The target is Cmr5, a CRISPR type III-B/RAMP module-associated protein from *Pyrococcus furiosus*.

Target: MEIDKGLAKFGDSLINFLYSLALTEFLGKPTGDRVPNASLAIALDLTGLSKNLRRVDKHAKGDYAEALIAKAWLMGLISEREAVEIIKKNLTPEVLDFSKKKEAIGRALAPLLVIISERLTSSQV

Starting binder, a nanobody numbered straight along its chain: QVQLQESGGGLVQAGGSLRVSCAASGRSLDRFLAAWFRQAPGKEREFLAAMDIVGYLEYGDSVRGRFTISRDYAKNSVDLQLDGLRPEDTAVYYCAAARKFFFATSPEDYDYWGQGTQVTVSS

Backbone model:
Amino acid sequence: MEIDKGLAKFGDSLINFLYSLALTEFLGKPTGDRVPNASLAIALDLTGLSKNLRRVDKHAKGDYAEALIAKAWLMGLISEREAVEIIKKNLTPEVLDFSKKKEAIGRALAPLLVIISERLTSSQV
Amino acid sequence: QVQLQESGGGLVQAGGSLRVSCAASGRSLDRFLAAWFRQAPGKEREFLAAMDIVGYLEYGDSVRGRFTISRDYAKNSVDLQLDGLRPEDTAVYYCAAARKFFFATSPEDYDYWGQGTQVTVSS
């Protein structure tokens, strides 16, 4: 249905930065890339969160993931450095393979979404 | 740990509009799934609308297109705009919250409840 557009747009900028930084560190050289919206939808599906998003198309799932990342960061629940480390630990060379890239990026981002979702719903605050 | 207080109920003519508000205290609603339910005499609580922690919205079928849920983060409130009101919308309106991502339509899924505000729609 509807997602906070401002939060999703900010999250889009944020995840592209975090992913490019993780990729740069993974490869050992400056490398920029955009995260496909489909990769974010795959990552969300891998967490199980999307089960309850009735009749949500792939774009909306990707936007939801962007909104989660943005909210967690804005609330101080995850830092840029921690997010980059999580992504980097889960990167594989398949992110450079055109035919496998979409899924590989999704797999690398799923652990970040798991941690973020746990922190957003935690009662520790 | 979070306390919810509804307000804005009252008497309104059919076809009219009303805004009910749910103010939270004790904790920010930033991390809560928030929802509105209503209960008419002799009936079960009916799901009306929910907004999760990233703004994903869902509406009950009977109110889709007429009711609008929103949050005011500065006031720490969740509001429900009631448009096109009908006599059958007469009920006590309840605010509820839970620490969940997932949309939930059952009252059992919510941990925190307000005391309710009466909405009465006259012919």

Nobody has measured binding here: the structures and the effects of every mutation are the output of a structure prediction model.

## L57M/F101L

On this prediction, L57M/F101L would make binding stronger. F101, in the binder's CDR3, had lain against the target's L49, L68, S117, L120 and T121. L101 kept L68, S117 and T121, and its backbone gained a hydrogen bond to Y64. In CDR2, M57 still touched the target's E2 but lost a backbone-to-backbone hydrogen bond with it. Leucine is smaller than phenylalanine yet still greasy, which may suit this patch, though the two mutations were not separated. The mutant became the incumbent.

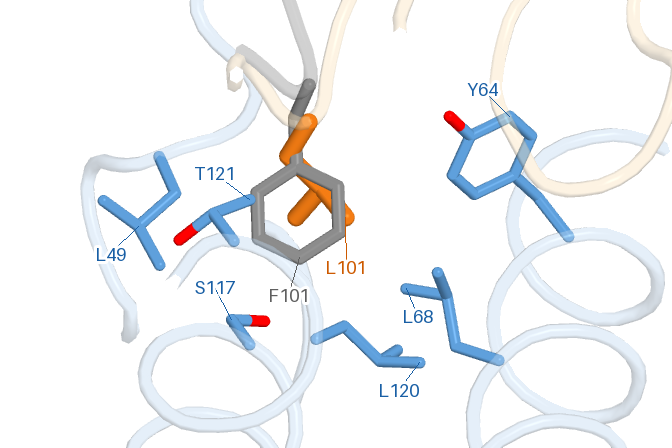
Close-up of F101L, with the old side chain in gray, the new one in orange and the target's L49, Y64, L68, S117, L120 and T121 in blue. Only one of the repeated predictions is pictured each time, with dashes for its possible hydrogen bonds; some don't hold up in repeat predictions, and the text doesn't count them.

## D30L/F103Q

The predicted binding call for D30L/F103Q against the target is a loss. In CDR1, D30 had used its backbone to hydrogen-bond the target's K71; L30 made only marginal contact there. In CDR3, F103's backbone hydrogen bond to N52 also disappeared. Leucine has no polar group to offer a charged lysine, a likely part of the problem. The incumbent stayed in place.

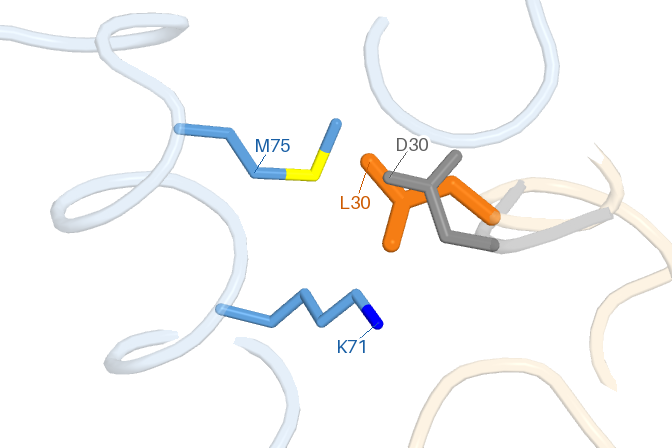
Close-up of D30L, with the target's K71 and M75.

## D30G/Y56R/L101I

Should the binder carry D30G/Y56R/L101I, its predicted affinity for the target will fall. G30 kept the backbone hydrogen bond to the target's K71, and I101 kept all of L101's contacts while adding Y64. In CDR2, R56 reached M1 and I3 as well as Y64, which Y56 had already touched. The one listed loss was F103's backbone hydrogen bond to N52. These contacts do not really explain the drop, so the cause stays open. The incumbent was kept.

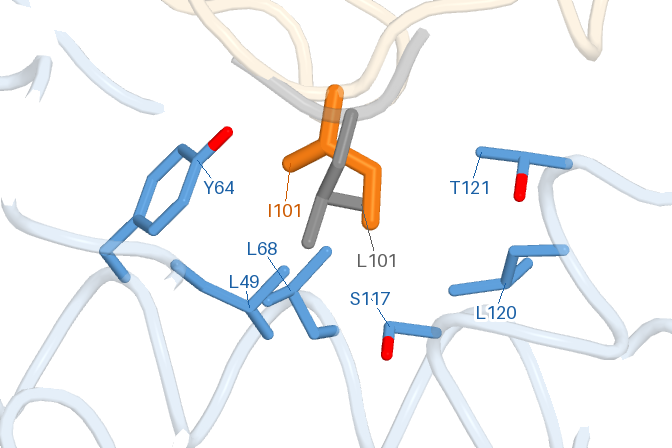
Close-up of L101I, with the target's L49, Y64, L68, S117, L120 and T121.

## R27D/I53F/G55V

The R27D/I53F/G55V variant's predicted affinity probably sinks far below the running best. In CDR1, R27's side chain had hydrogen-bonded the backbone of the target's Q124; D27 touched nothing steadily. In CDR2, F53 kept L120 and gained T121 but lost I53's backbone hydrogen bond to K71, while V55 reached I3, D4, L7 and A67, where G55 had made only slight contact. D30's backbone hydrogen bond to K71 went too. The new greasy contacts probably did not repay the lost hydrogen bonds. The incumbent did not change.

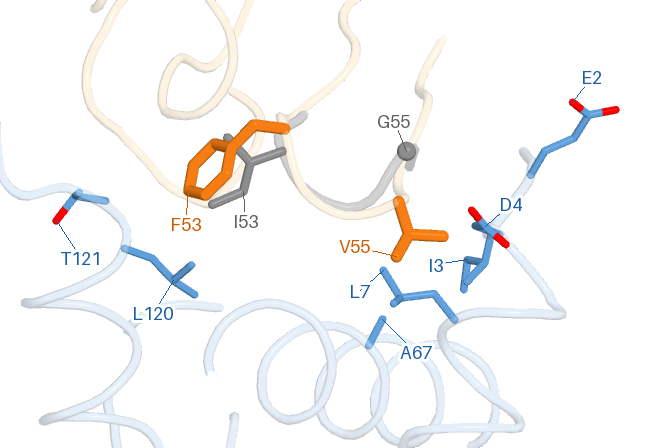
Close-up of G55V and I53F, with the target's E2, I3, D4, L7, A67, L120 and T121.

## D52V/V54W/R99Y

On this prediction, D52V/V54W/R99Y would make binding much weaker. In the incumbent, CDR2's D52 hydrogen-bonded the target's Y64, and V54 nestled among L7, Y64, A67, L68 and K71. CDR3's R99 touched T121, S122 and S123 and hydrogen-bonded the backbone of S122. For the mutant, the model could not place the binder with any confidence, so there are no new contacts to interpret. Tryptophan is far bulkier than valine and may not fit V54's site, but any of the three mutations could be at fault. The incumbent survived.

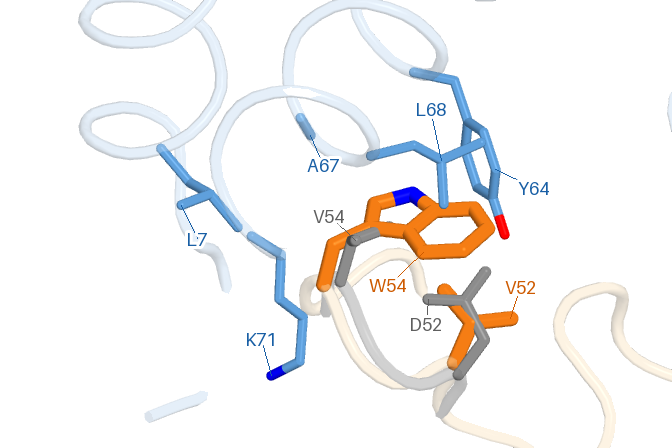
Close-up of V54W and D52V, laid onto the earlier design's pose, with the target's L7, Y64, A67, L68 and K71.

## R31E

The predicted binding call for R31E against the target is no change. In CDR1, R31 had rested on the target's M75, and its side chain had hydrogen-bonded the backbones of R119 and S122. E31 kept only M75. Nearby, D30 formed a salt bridge with K71 and I53 also touched K71, while D52 and R99 lost some packing. The new contacts with K71 may have offset the lost hydrogen bonds. With no predicted gain, the mutation was not carried forward.

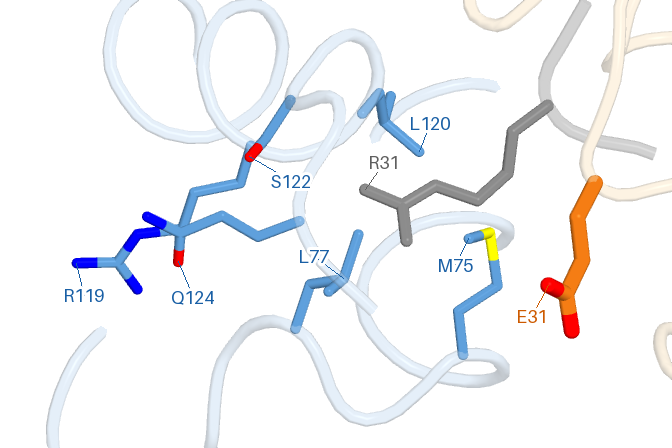
Close-up of R31E, with the target's M75, L77, R119, L120, S122 and Q124.

## G55R/R99Y

Should the binder carry G55R/R99Y, its predicted affinity for the target will fall. In CDR2, R55 formed a salt bridge with the target's D4, a natural pairing of opposite charges. In CDR3, Y99 kept only S123, losing R99's contacts with T121 and S122 and its hydrogen bond to the S122 backbone. D30's backbone hydrogen bond to K71 also vanished. The salt bridge apparently did not make up for these losses. The incumbent held.

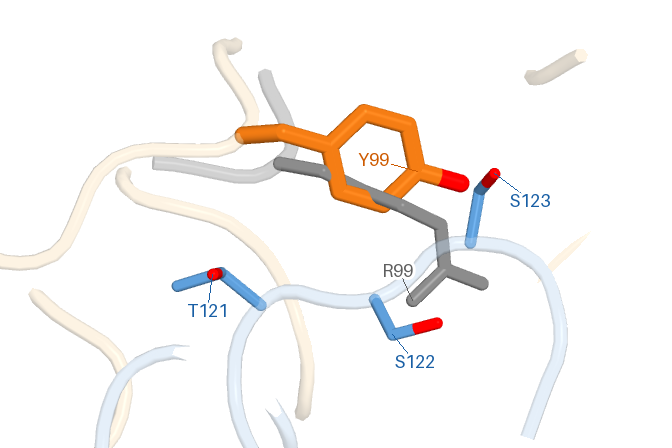
Close-up of R99Y, with the target's T121, S122 and S123.

## Y56L/M57T

The Y56L/M57T variant's predicted affinity probably stays level with the running best. Both positions are in CDR2. L56 touched the target's M1, I3 and Y64, where Y56 had touched only Y64. T57 barely met M1 and E2, whereas M57 had sat firmly on E2. F103's backbone hydrogen bond to N52 was lost. Better greasy contact at 56 may have balanced the losses elsewhere. Neither mutation was kept.

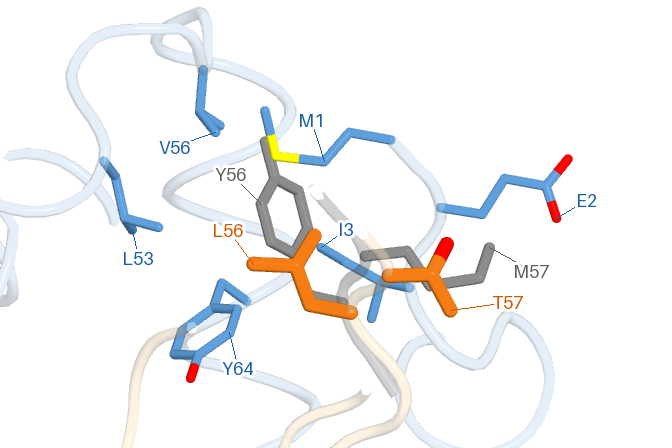
Close-up of Y56L and M57T, with the target's M1, E2, I3, L53, V56 and Y64.

## D30S/R31E/F103V

On this prediction, D30S/R31E/F103V would make binding stronger. S30 kept the backbone hydrogen bond to the target's K71 and added one from its side chain. E31 again kept M75 and gave up R31's hydrogen bonds to the backbones of R119 and S122. V103 touched nothing steadily, losing the hydrogen bond to N52. In the framework, the binder's Y73 gained a hydrogen bond to D4. R31E had been neutral alone, so the gain may come from small, polar S30, from V103 or from the combination. All three mutations entered the incumbent.

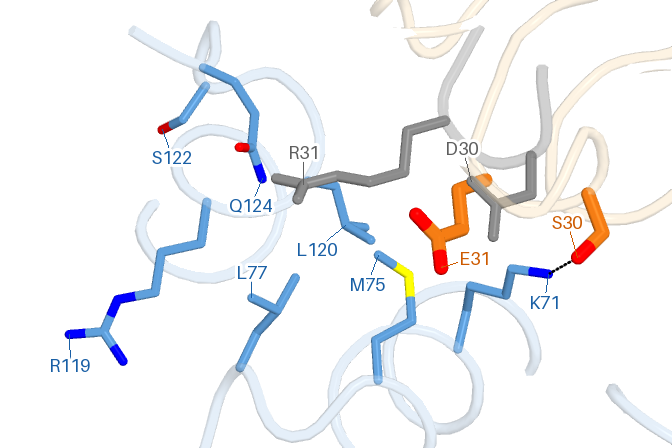
Close-up of R31E and D30S, with the target's K71, M75, L77, R119, L120, S122 and Q124.

## G55L/F102K

The predicted binding call for G55L/F102K against the target is a loss. In CDR2, L55 settled against the target's D4, which G55 had only grazed. In CDR3, F102 had covered L49, N52, L53 and Y64; K102 kept N52 alone. The binder's E58 gained a salt bridge with R54, but D52 lost its contacts with Y64. K102 brought a positive charge without finding an acidic partner, one plausible reason for the drop. The incumbent remained.

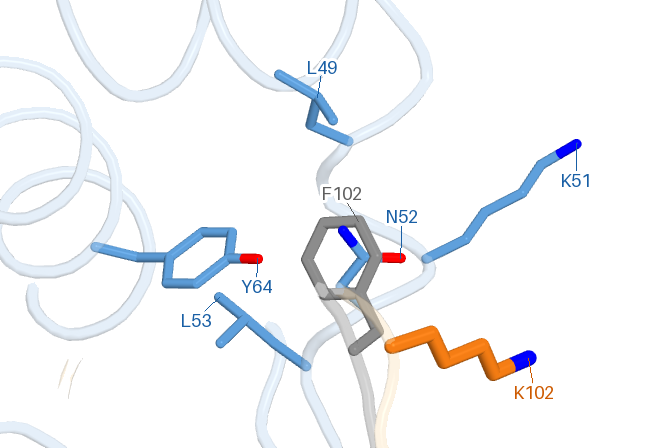
Close-up of F102K, with the target's L49, K51, N52, L53 and Y64.

## A104P

Should the binder carry A104P, its predicted affinity for the target will rise. Residue 104, in CDR3, had no steady target contact before or after the mutation. Elsewhere, R99 gained a hydrogen bond to the backbone of the target's R119, while S30's side-chain hydrogen bond to K71 and D52's contacts with Y64 were lost. Proline is rigid and may steady the loop, though the contacts cannot confirm it. P104 joined the incumbent.

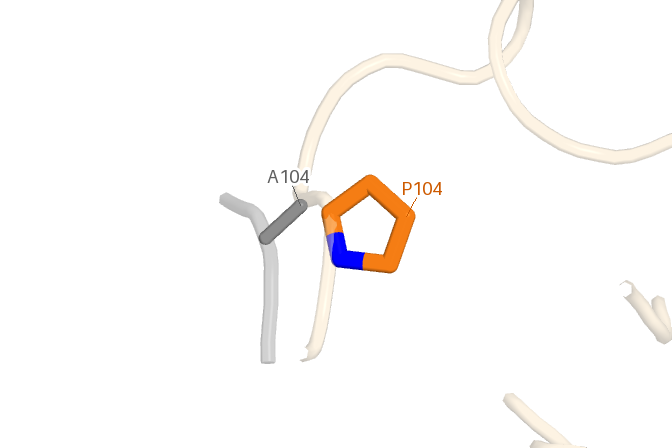
Close-up of A104P, with no target residue near enough to be drawn.

## Y56F/R99K

The Y56F/R99K variant's predicted affinity probably sinks below the running best. F56 settled against the target's I3 and Y64, an improvement on Y56's faint contacts. In CDR3, R99's side chain had hydrogen-bonded the backbones of R119, L120 and S122; K99 kept only S122. Y73 also lost its hydrogen bond to D4. Lysine keeps arginine's charge but can form fewer hydrogen bonds, which probably hurt. The incumbent stood.

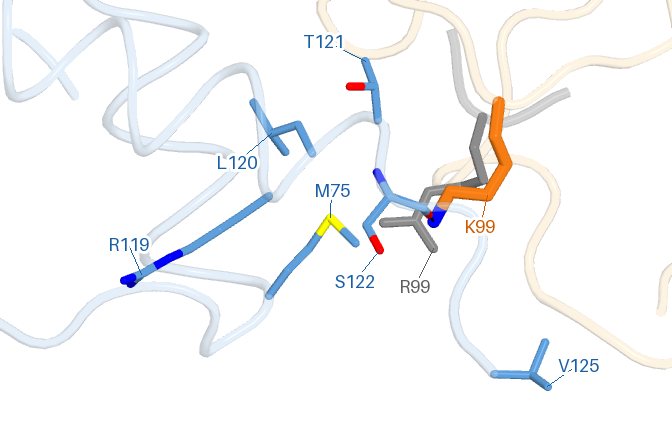
Close-up of R99K, with the target's M75, R119, L120, T121, S122 and V125.

## R27F/S30Y/R99M

On this prediction, R27F/S30Y/R99M would make binding much weaker. F27 lost R27's contact with the target's V125. Y30 kept the backbone hydrogen bond to K71 and added packing on K71 and M75. M99 touched T121, S122 and S123 but made none of R99's three hydrogen bonds. Methionine's side chain carries no charge and is a poor hydrogen-bonding partner, a likely contributor to the fall. The incumbent was retained.

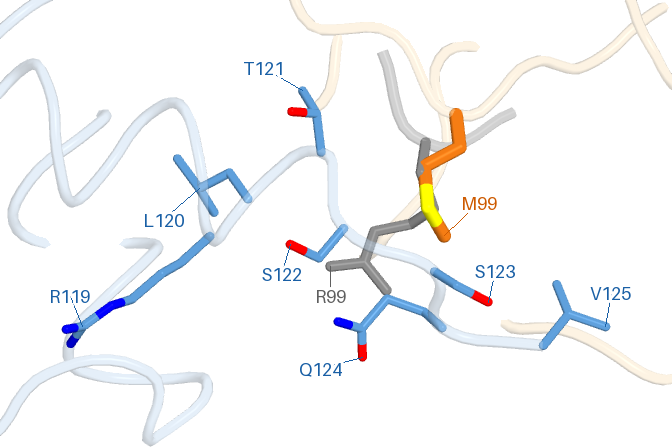
Close-up of R99M, with the target's R119, L120, T121, S122, S123, Q124 and V125.

## E31L/V54P

The predicted binding call for E31L/V54P against the target is a heavy loss. L31 still rested on the target's M75. In CDR2, P54 kept Y64, A67 and L68 but lost I3, L7 and V54's backbone-to-backbone hydrogen bond with D4. The backbone hydrogen bonds from S30 and I53 to K71 went as well. Proline restricts the backbone and limits its hydrogen bonding, which may explain much of this. The incumbent was untouched.

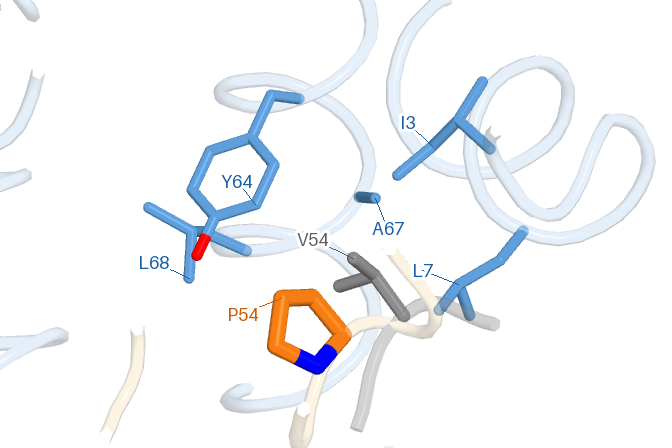
Close-up of V54P, with the target's I3, L7, Y64, A67 and L68.

## R27K/G55L

Should the binder carry R27K/G55L, its predicted affinity for the target will fall a long way. K27 only brushed the target's Q124 and V125, where R27 had lain against V125. L55 again pressed on D4. D52 and Y56 gained contacts with Y64, but E31 lost M75, Y73 lost its hydrogen bond to D4, and R99 lost one to the R119 backbone. A greasy leucine is a poor match for acidic D4, perhaps part of the trouble. The incumbent carried on.

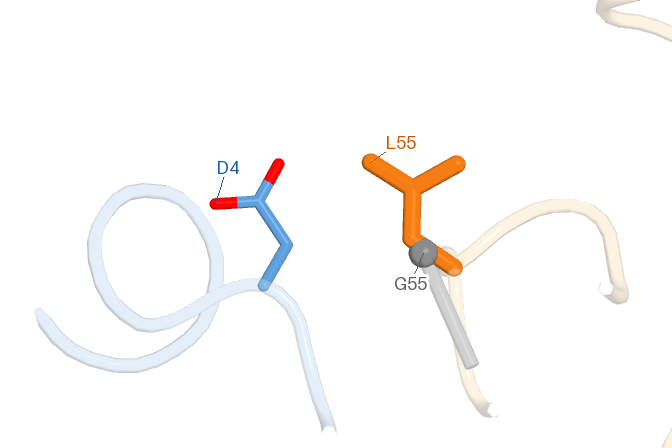
Close-up of G55L, with the target's D4.

## Y56L/F102D

The Y56L/F102D variant's predicted affinity probably rises above the running best. L56 settled against the target's I3 and Y64, where Y56 had made only slight contact with E2, I3 and R54. D102 barely touched N52, giving up F102's packing on L49, N52 and L53. The binder's framework R64 also came close to R54, an unhelpful pairing of like charges. Leucine's greasy side chain suits I3 and may have helped, but the two mutations cannot be credited separately. Both were adopted.

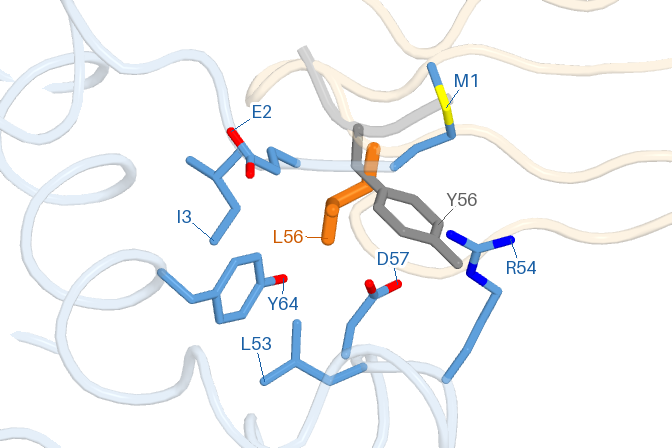
Close-up of Y56L, with the target's M1, E2, I3, L53, R54, D57 and Y64.

## The best design

This last mutant was the best overall, and its predicted binding was far stronger than the starting nanobody's. It carries D30S, R31E, Y56L, L57M, F101L, F102D, F103V and A104P.

Final binder: QVQLQESGGGLVQAGGSLRVSCAASGRSLSEFLAAWFRQAPGKEREFLAAMDIVGLMEYGDSVRGRFTISRDYAKNSVDLQLDGLRPEDTAVYYCAAARKLDVPTSPEDYDYWGQGTQVTVSS

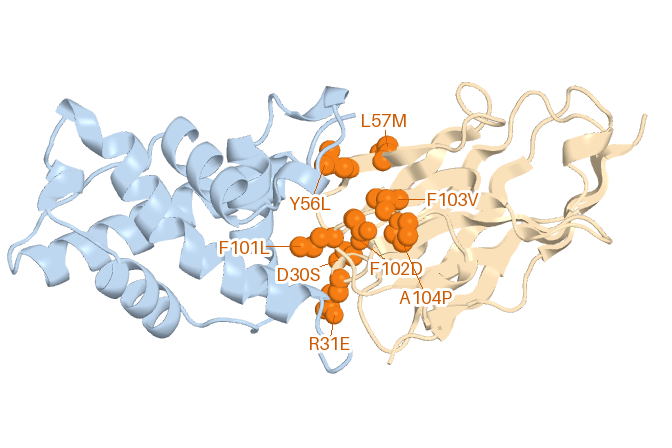
The whole final complex, with the target in pale blue, the binder in pale orange and the side chains that differ from the start as orange spheres.

## What this target wants from a binder

The predictions favor a compact, greasy core with hydrogen bonds around it. At 54, valine fits among the target's I3, L7, Y64 and A67; mutants with tryptophan or proline there fared far worse. Leucine at 56 suits I3 and Y64, and leucine at 101 suits S117, L120 and T121.

Arginine at 99 looks valuable for its hydrogen bonds to the target's backbone near R119 and L120. Every mutant replacing it, with tyrosine, lysine or methionine, fell, though always alongside other mutations. Arginine at 27 shows the same pattern near V125.

Near K71, the predictions favor backbone hydrogen bonds from 30 and 53, with a small polar serine at 30. Glutamate at 31 is tolerated beside M75. Around the target's charged residues, E58 pairs with R54 and Y73 with D4.

Glycine at 55 is best left alone: valine, leucine and arginine all appeared in weaker mutants, even when arginine paired with D4. At 102, aspartate came with a gain and lysine with a loss, so added positive charge there looks risky. Proline at 104 helped without touching the target, a reminder that a loop residue can matter without direct contact.